Substitutions in a minibinder against a Bro-N domain protein

The starting design is a 67-residue minibinder modelled against a bacterial Bro-N domain-containing protein.

Target sequence: MERGKFEIEVNDAGNISVDIELIDGTVWLTKHEIASQFRVFVPAVTANLRTIFKSRELLEADVVKLHRFTRRKGENASIDLYNLDVIIALSFRMNGAICKEFRIWVKEKIKQPIVRHHKMHVIIQLGNTFLPC

Starting binder sequence: SEEEKYEKEIKRIRELTEKVNEKRKKKGKKPIKPDGFSAKESLDYKEQGLIAKDPLKRVEEMLKELL

Here is the predicted structure of the unmutated complex.
Amino acid sequence: MERGKFEIEVNDAGNISVDIELIDGTVWLTKHEIASQFRVFVPAVTANLRTIFKSRELLEADVVKLHRFTRRKGENASIDLYNLDVIIALSFRMNGAICKEFRIWVKEKIKQPIVRHHKMHVIIQLGNTFLPC
Amino acid sequence: SEEEKYEKEIKRIRELTEKVNEKRKKKGKKPIKPDGFSAKESLDYKEQGLIAKDPLKRVEEMLKELL
């Protein structure tokens, strides 16, 4: 099953690097995976998930899917997977240094110019601002 | 065995959690509960690729930072 990639690494200076690989525009993580990436404990993730869904900030049917599997002993089991919308919502609700750094990282990404075409459109937009065409 | 490794690590996490929570109680803070999986669940989920790389090691490191 392809779930994409969402990983946050922290260097010795406390700065973060974010590695995201989308599959069909999203990623899918367990709450334990989310907690691990943000360096928070699972109960904090669980509590904030309850708040997100109770408030209807996000609708569970839109952003959660059930992953079913068979345990080694043959029992049927399942675990919830949460998409990118949930991951971002959690980062803005949870306290912690990594969540804070991730929020900064998101803000900086929003400030970057939006590229509508590949490399050529970015060049044309910037060039026309500075040079007559 | 792999299960024995998880059992030892979870036991160490419980011991660290108790020490952290003793310190937090003295400061009037709420106790923390760092992990919701058992050793057997952790092993099953690791084999399915559902738990992030080394999640118990990361929990242990976080607890040590709080001591």
């Amino acid at each position: 099953m392809e779930r994409g990639k969402f990983e946050i690494e922290v260097n010795d200076a406390g700065n973060i690097s974010v590695d995201i690989e989308l599959i069909d525009g999203t990623v899918w993580l367990t709450k334990h995976e989310i907690a691990s990436q943000f360096r928070v404990f699972v109960p904090a993730v669980t509590a904030n998930l309850r708040t997100i869904f109770k408030s209807r900030e996000l609708l569970e049917a839109d952003v959660v899917k059930l992953h079913r599997f068979t345990r080694r002993k043959g029992e049927n089991a399942s675990i919830d997977l949460y998409n990118l919308d949930v991951i971002i919502a959690l980062s803005f609700r949870m306290n912690g240094a990594i969540c804070k750094e991730f929020r900064i990282w998101v803000k900086e990404k929003i400030k970057q110019p939006i590229v509508r075409h590949h490399k050529m459109h970015v060049i044309i937009q910037l060039g026309n601002t500075f040079l007559p065409c | 065995s792999e299960e024995e490794k998880y059992e030892k690590e979870i036991k160490r996490i419980r011991e660290l959690t108790e020490k952290v929570n003793e310190k937090r109680k003295k400061k009037g803070k709420k106790p923390i509960k760092p992990d919701g999986f058992s050793a057997k669940e952790s092993l099953d989920y690791k084999e399915q690729g559902l738990i992030a790389k080394d999640p118990l090691k990361r929990v242990e490191e976080m607890l040590k930072e709080l001591l």

The binder's I32 and P34, in the loop before helix 2, join M62, L63 and L66 of helix 3 around target F41. Helix 2 and the following loop lie across the target's strands, with Y45 on target F69 and I79, and L50 on target T30 and H67. The binder's D44 and E47 pair with target R71 and R72, while its R58 hydrogen-bonds to target S36.

All structures and binding effects here, however plausible, are computed predictions and have not been measured. Each variant is compared with the parent, the best design up to that point. Residues belong to the binder unless assigned to the target.

1. Problem: What does the loop substitution P34A do to the starting design? Solution: The variant is predicted to bind more tightly and becomes the parent. Alanine rests on target F41 as proline did, but its neighbors gain contacts: K33 with target P43, F37 with target V42, and a backbone hydrogen bond from G36 to target H32. Y45 leaves target F69. Removing the proline ring may let the loop settle differently.

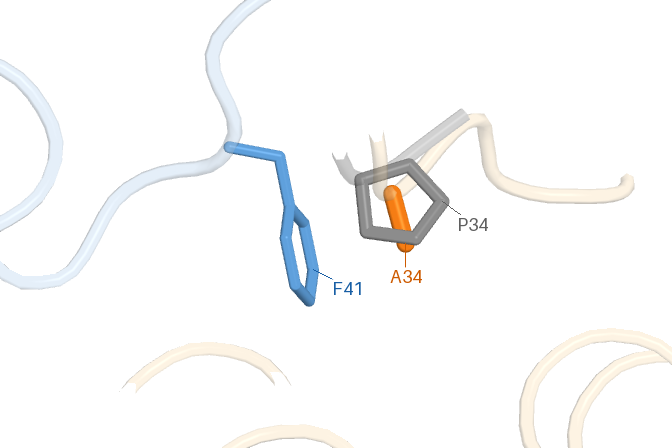
P34A beside target F41, with the old side chain in gray, the new one in orange and the target in blue. These views use one predicted model apiece and draw its polar contacts as dashes; only those that persist from model to model count as bonds in the text.

2. Problem: How do K40R, D44E and L50E, in helix 2 and the following loop, fare together with R58N in helix 3? Solution: The modelled interaction gets much weaker, and the parent stays. No reliable binding arrangement emerges. In the parent, D44 pairs with target R71, R58 hydrogen-bonds to target S36, and L50 nestles among target R3, T30, H67 and I79. Putting a charge in that leucine's place could be costly, but no single substitution can be blamed.

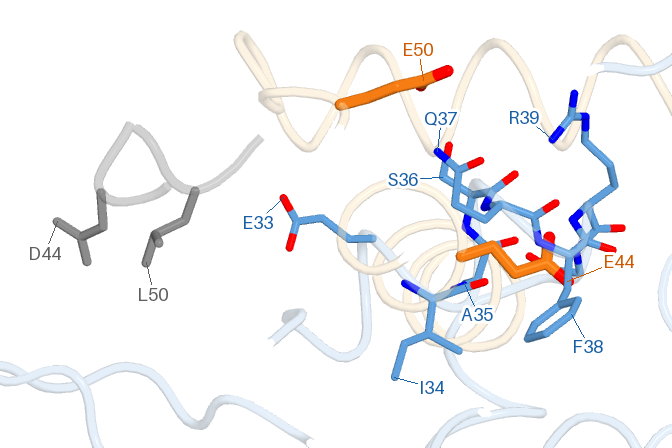
L50E and D44E, with the variant laid onto the parent's pose and target residues E33 through V40 drawn.

3. Problem: What follows from combining A34H, Q48L, A52E and R58F? Solution: This combination is predicted to bind far more weakly and is dropped. L48 keeps target F69 but gives up glutamine's hydrogen bond to target H67. F58 lies against target S36 and R39 without arginine's hydrogen bonds. H34 still meets target F41, and E52 finds no stable partner. Lost polar bonds are a plausible cause, though their share is unknown.

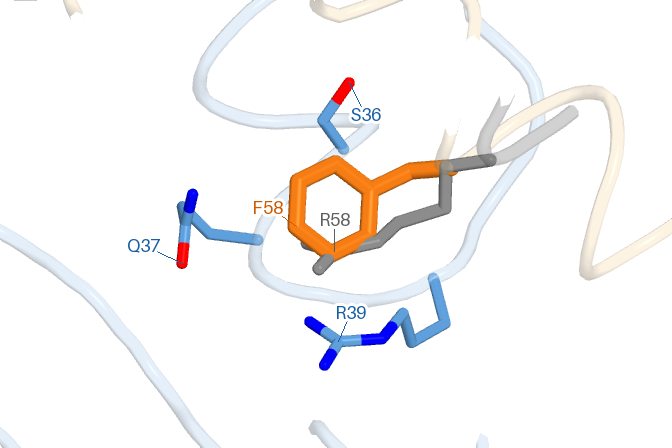
R58F with target S36, Q37 and R39.

4. Problem: What happens with D35E, K40E, A52D and P55F, which span both loops and helices 2 and 3? Solution: The modelled interaction gets stronger, and all four are carried forward. K40 sat near the like charge of target R71, although it paired with target E75; E40 instead forms a salt bridge with target K73. D52 adds a hydrogen bond to target S36. F55 covers target H32, S36 and V42, a patch that proline only grazed, while E35 has no consistent contact. Better charge matching and fuller packing may both contribute.

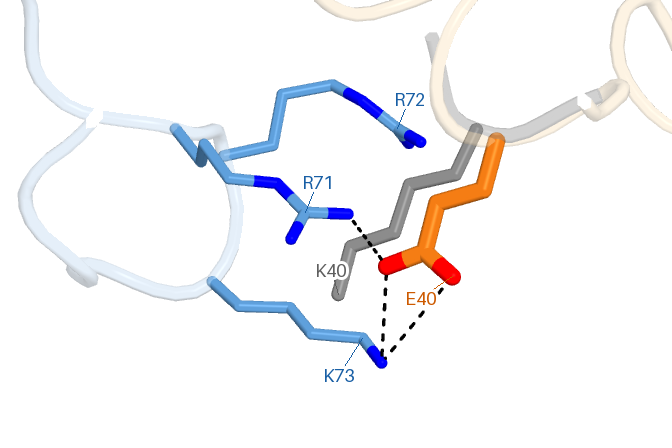
K40E near target R71, R72 and K73, with the old binder laid onto the new pose.

5. Problem: How does M62E in helix 3 affect binding? Solution: The variant is predicted to bind more weakly, so methionine stays. M62 spans target R39, V40 and F41, whereas glutamate loses V40 and forms no salt bridge with R39. Despite the nearby positive charge, this spot seems to suit a flexible, nonpolar side chain.

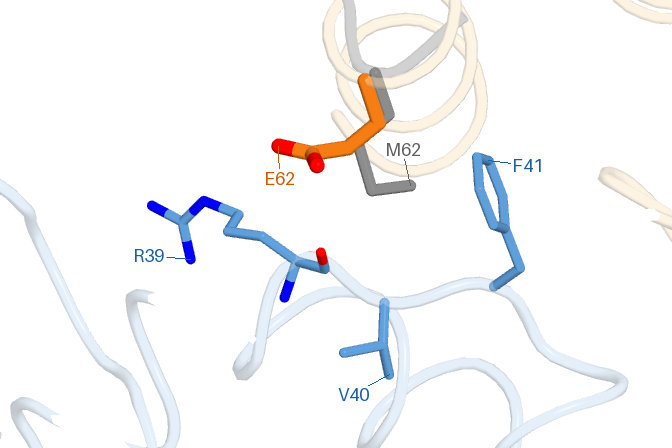
M62E with target R39, V40 and F41.

6. Problem: What is the effect of adding a hydroxyl in helix 3 through F55Y? Solution: Predicted binding is essentially unchanged, and the parent is kept. Tyrosine covers the same target residues, H32, S36 and V42. The aromatic ring probably does the work, with the hydroxyl tolerated but adding nothing evident.

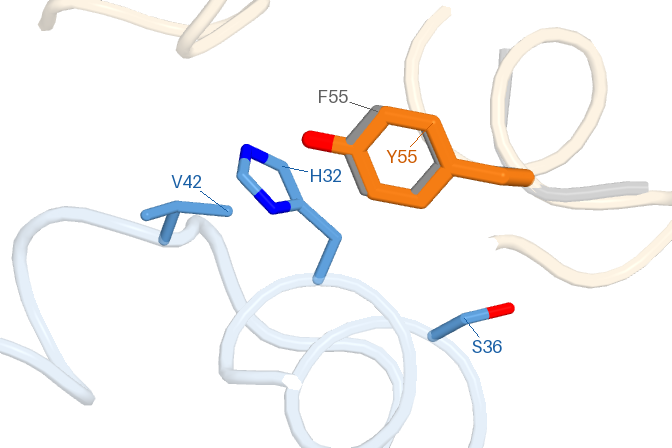
F55Y with target H32, S36 and V42.

7. Problem: What does A34P, which restores the original loop residue, do in the present parent? Solution: It is predicted to bind more tightly, giving a new parent. Either residue touches target F41, but now E35 gains packing against target V42, L50 against target R3, and D52 against target S36. Alanine was favored here in variant 1, so the preference apparently depends on the four substitutions made since. Proline's rigidity may suit the altered loop.

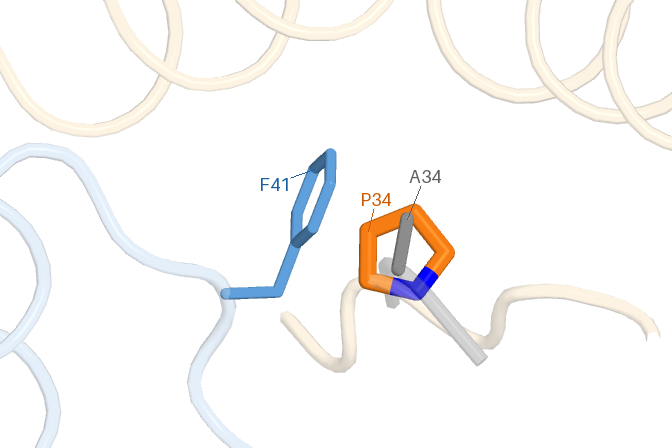
A34P beside target F41.

8. Problem: R58K exchanges one positive side chain for another in helix 3; how does it fare? Solution: The modelled interaction gets much weaker, and arginine is retained. R58 hydrogen-bonds to both the side chain and the backbone of target S36. Lysine remains beside target R39 and keeps the side-chain bond, but loses the backbone one; L50 also leaves target R3. Arginine's branched guanidinium group can bridge several acceptors, which probably matters more here than charge alone.

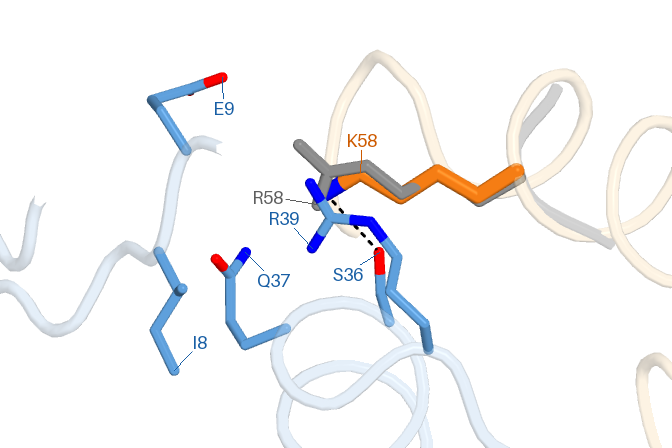
R58K with target S36, Q37 and R39, along with I8 and E9.

9. Problem: What comes of D52Q in the loop between helices 2 and 3? Solution: Predicted binding weakens, and the substitution is set aside. Glutamine preserves the hydrogen bonds to target S36 and Q37 but no longer packs against S36, and L50 loses target R3. The shorter, charged aspartate may hold this loop more snugly.

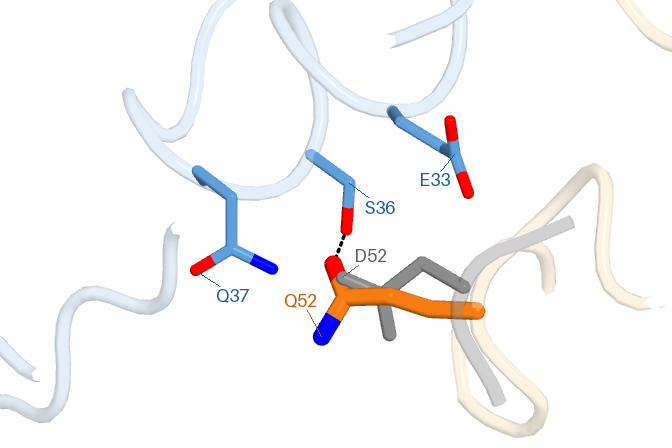
D52Q with target E33, S36 and Q37.

10. Problem: How does the binder respond to Y45V in helix 2? Solution: It is predicted to bind more weakly, so tyrosine stays. Y45 lies against F69 and I79 on the target's strands, while valine only brushes F69. D52 also loses its packing on target S36. Valine is hydrophobic but appears too short to cover this patch.

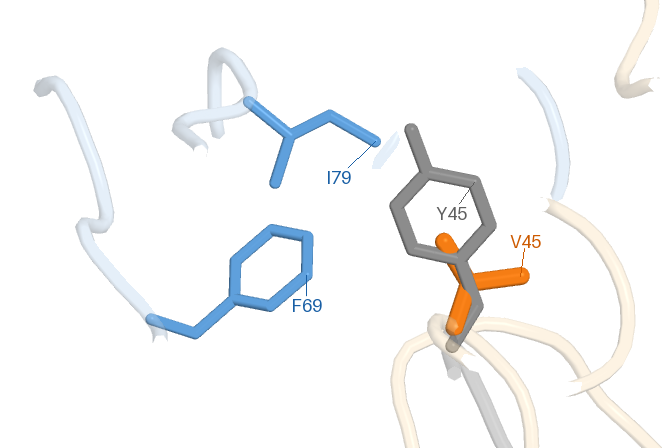
Y45V with target F69 and I79.

11. Problem: What results from E40K, E47D and Q48P in helix 2 together with F55P in helix 3? Solution: The modelled interaction is far weaker, and none is adopted. The binder sits in a different pose. K40 loses the salt bridge to target K73, and D47 loses contact with target R72. P48 meets target R71 instead of F69, and P55 rests on target V42 and P43, away from H32 and S36. Charge reversal, shorter reach and proline's disturbance of a helix could each play a part.

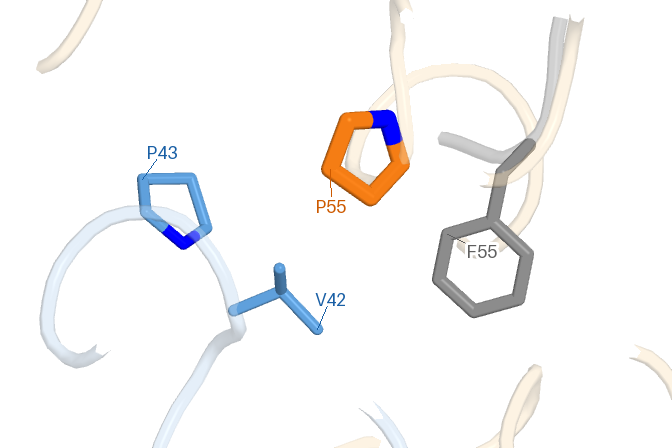
F55P near target V42 and P43, with the old binder laid onto the new pose.

12. Problem: What does G49K do to the loop just after helix 2? Solution: The variant is predicted to bind much more weakly and is discarded. The parent's G49 hydrogen-bonds to target R3 through its backbone, but with lysine the complex has no dependable pose. The turn may need a backbone shape that glycine adopts easily, or the added positive charge may be unwelcome near that arginine.

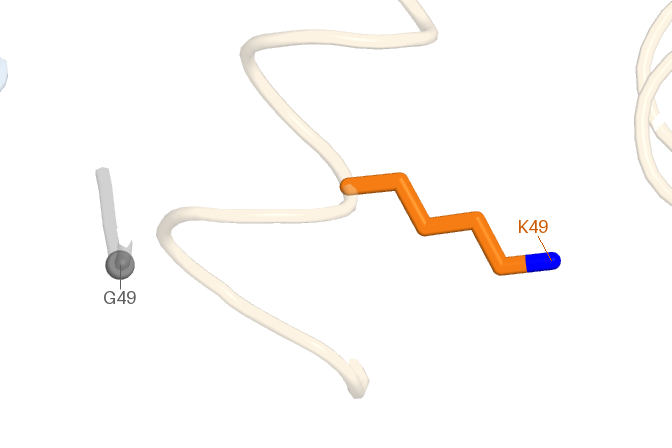
G49K, with the variant laid onto the parent's pose and no target residue close enough to be drawn.

13. Problem: How does M62I, a nonpolar exchange in helix 3, compare with the parent? Solution: The modelled interaction gets weaker, and methionine is kept. Isoleucine touches the same target residues, R39, V40 and F41, and the only loss is L50's contact with target R3, so the contacts explain little. Together with M62E, this suggests that methionine's unbranched shape matters as well as its nonpolar character.

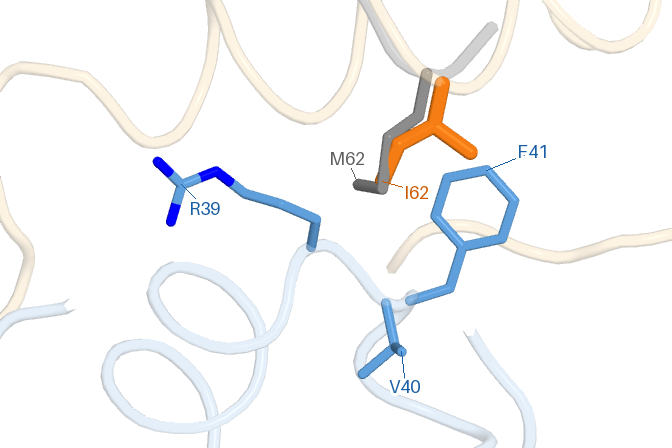
M62I with target R39, V40 and F41.

14. Problem: What is the outcome of F37K in the loop before helix 2? Solution: Predicted binding falls sharply, and phenylalanine stays. Lysine still touches target H32, but the surroundings rearrange. E35 loses its packing on target V42 and L43 on target R72, while E3 pairs with target R72 and the backbones of P34 and E35 bond to target V42 and H32, respectively. These gains leave the size of the drop unexplained; the ring may help support the loop's shape.

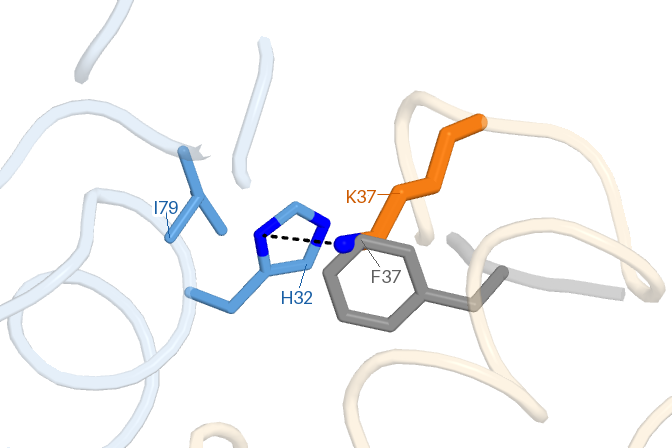
F37K near target H32 and I79, with the old binder laid onto the new pose.

15. Problem: How do F37L, E41Y, Q48Y and D52H perform as a set? Solution: The modelled interaction holds about level, and the parent remains. Y41 packs against target R71, which glutamate only skimmed, and Y48 keeps target F69 while adding a hydrogen bond to the backbone of target T70. Against that, L37 scarcely reaches target H32, and H52 lacks aspartate's hydrogen bonds to target S36 and Q37. Gains and losses may cancel.

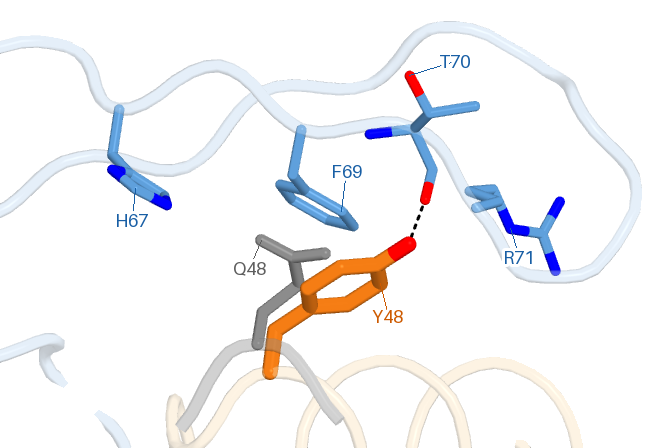
Q48Y with target H67, F69, T70 and R71.

16. Problem: What happens when D52A returns this loop position to its starting residue? Solution: The variant is predicted to bind far more weakly, so aspartate is retained. Alanine cannot make the side-chain hydrogen bonds to target S36 and Q37, and no convincing pose is found. Earlier parents managed with alanine and variant 15 with histidine, so reliance on aspartate seems to depend on the surrounding sequence.

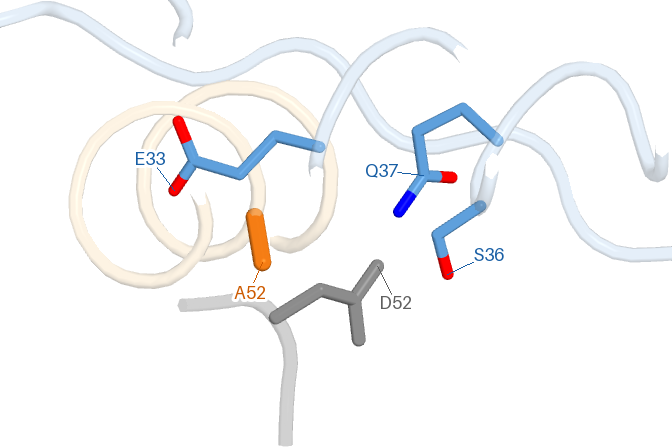
D52A near target E33, S36 and Q37, with the variant laid onto the parent's pose.

17. Problem: What do F37I, E40R, L50Y and D52N do in combination? Solution: The modelled interaction gets much weaker, and the set is rejected. I37 still meets target H32, but R40 loses the pairing with target K73 and N52 the bonds to target S36 and Q37. Y50 gains a hydrogen bond to target H67 while giving up target F69 and a backbone bond to target T30. Removing both acidic side chains may be important, though neither change is isolated here.

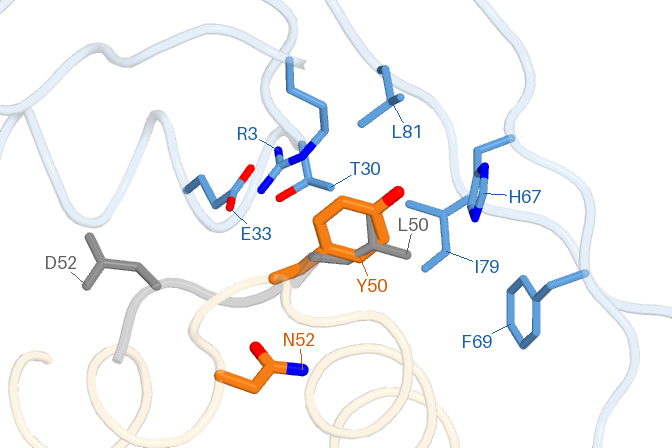
L50Y and D52N with target R3, T30, E33, H67, F69, I79 and L81.

18. Problem: How does F55V in helix 3 fare? Solution: It is predicted to bind much more weakly, and the parent stands. Valine touches target S36 but loses H32 and V42. D44 also loses its packing on target R72, and D52 on target S36. Since tyrosine is tolerated here, a broad ring seems to be needed to span the patch.

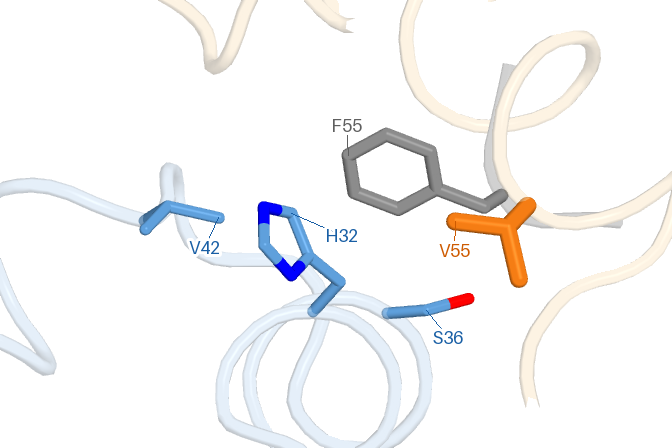
F55V with target H32, S36 and V42.

The best design overall is variant 7, which has a confidently modelled interface and is predicted to bind far more tightly than the start. It carries D35E, K40E, A52D and P55F, with proline back at position 34.

Final binder sequence: SEEEKYEKEIKRIRELTEKVNEKRKKKGKKPIKPEGFSAEESLDYKEQGLIDKDFLKRVEEMLKELL

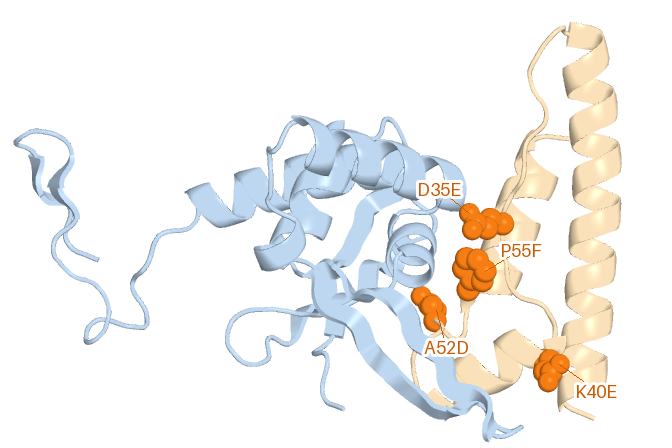
The whole final complex, with the target in pale blue, the binder in pale orange and the side chains that differ from the start as orange spheres.

The predictions favor a binder that covers the target's nonpolar patches with well-fitted side chains. Target F41 is surrounded by I32, P34, M62, L63 and L66, with methionine preferred to glutamate or isoleucine at 62, and the choice of proline or alanine at 34 depending on context. Aromatic rings are favored at 55 against target H32, S36 and V42, at 45 against target F69 and I79, and at 37 beside target H32. L50 sits among target T30, H67, F69 and I79, although it is never changed alone.

Among polar contacts, the predictions favor arginine at 58 and aspartate at 52, both bonding to target S36, and glycine at 49 beside target R3. Acidic residues at 40, 44 and 47 complement target R71, R72 and K73, though their separate contributions are untested. The changes to avoid, by these predictions, are shrinking the rings at 45 and 55, placing lysine at 37, 49 or 58, and replacing D52 with alanine or glutamine in the final sequence.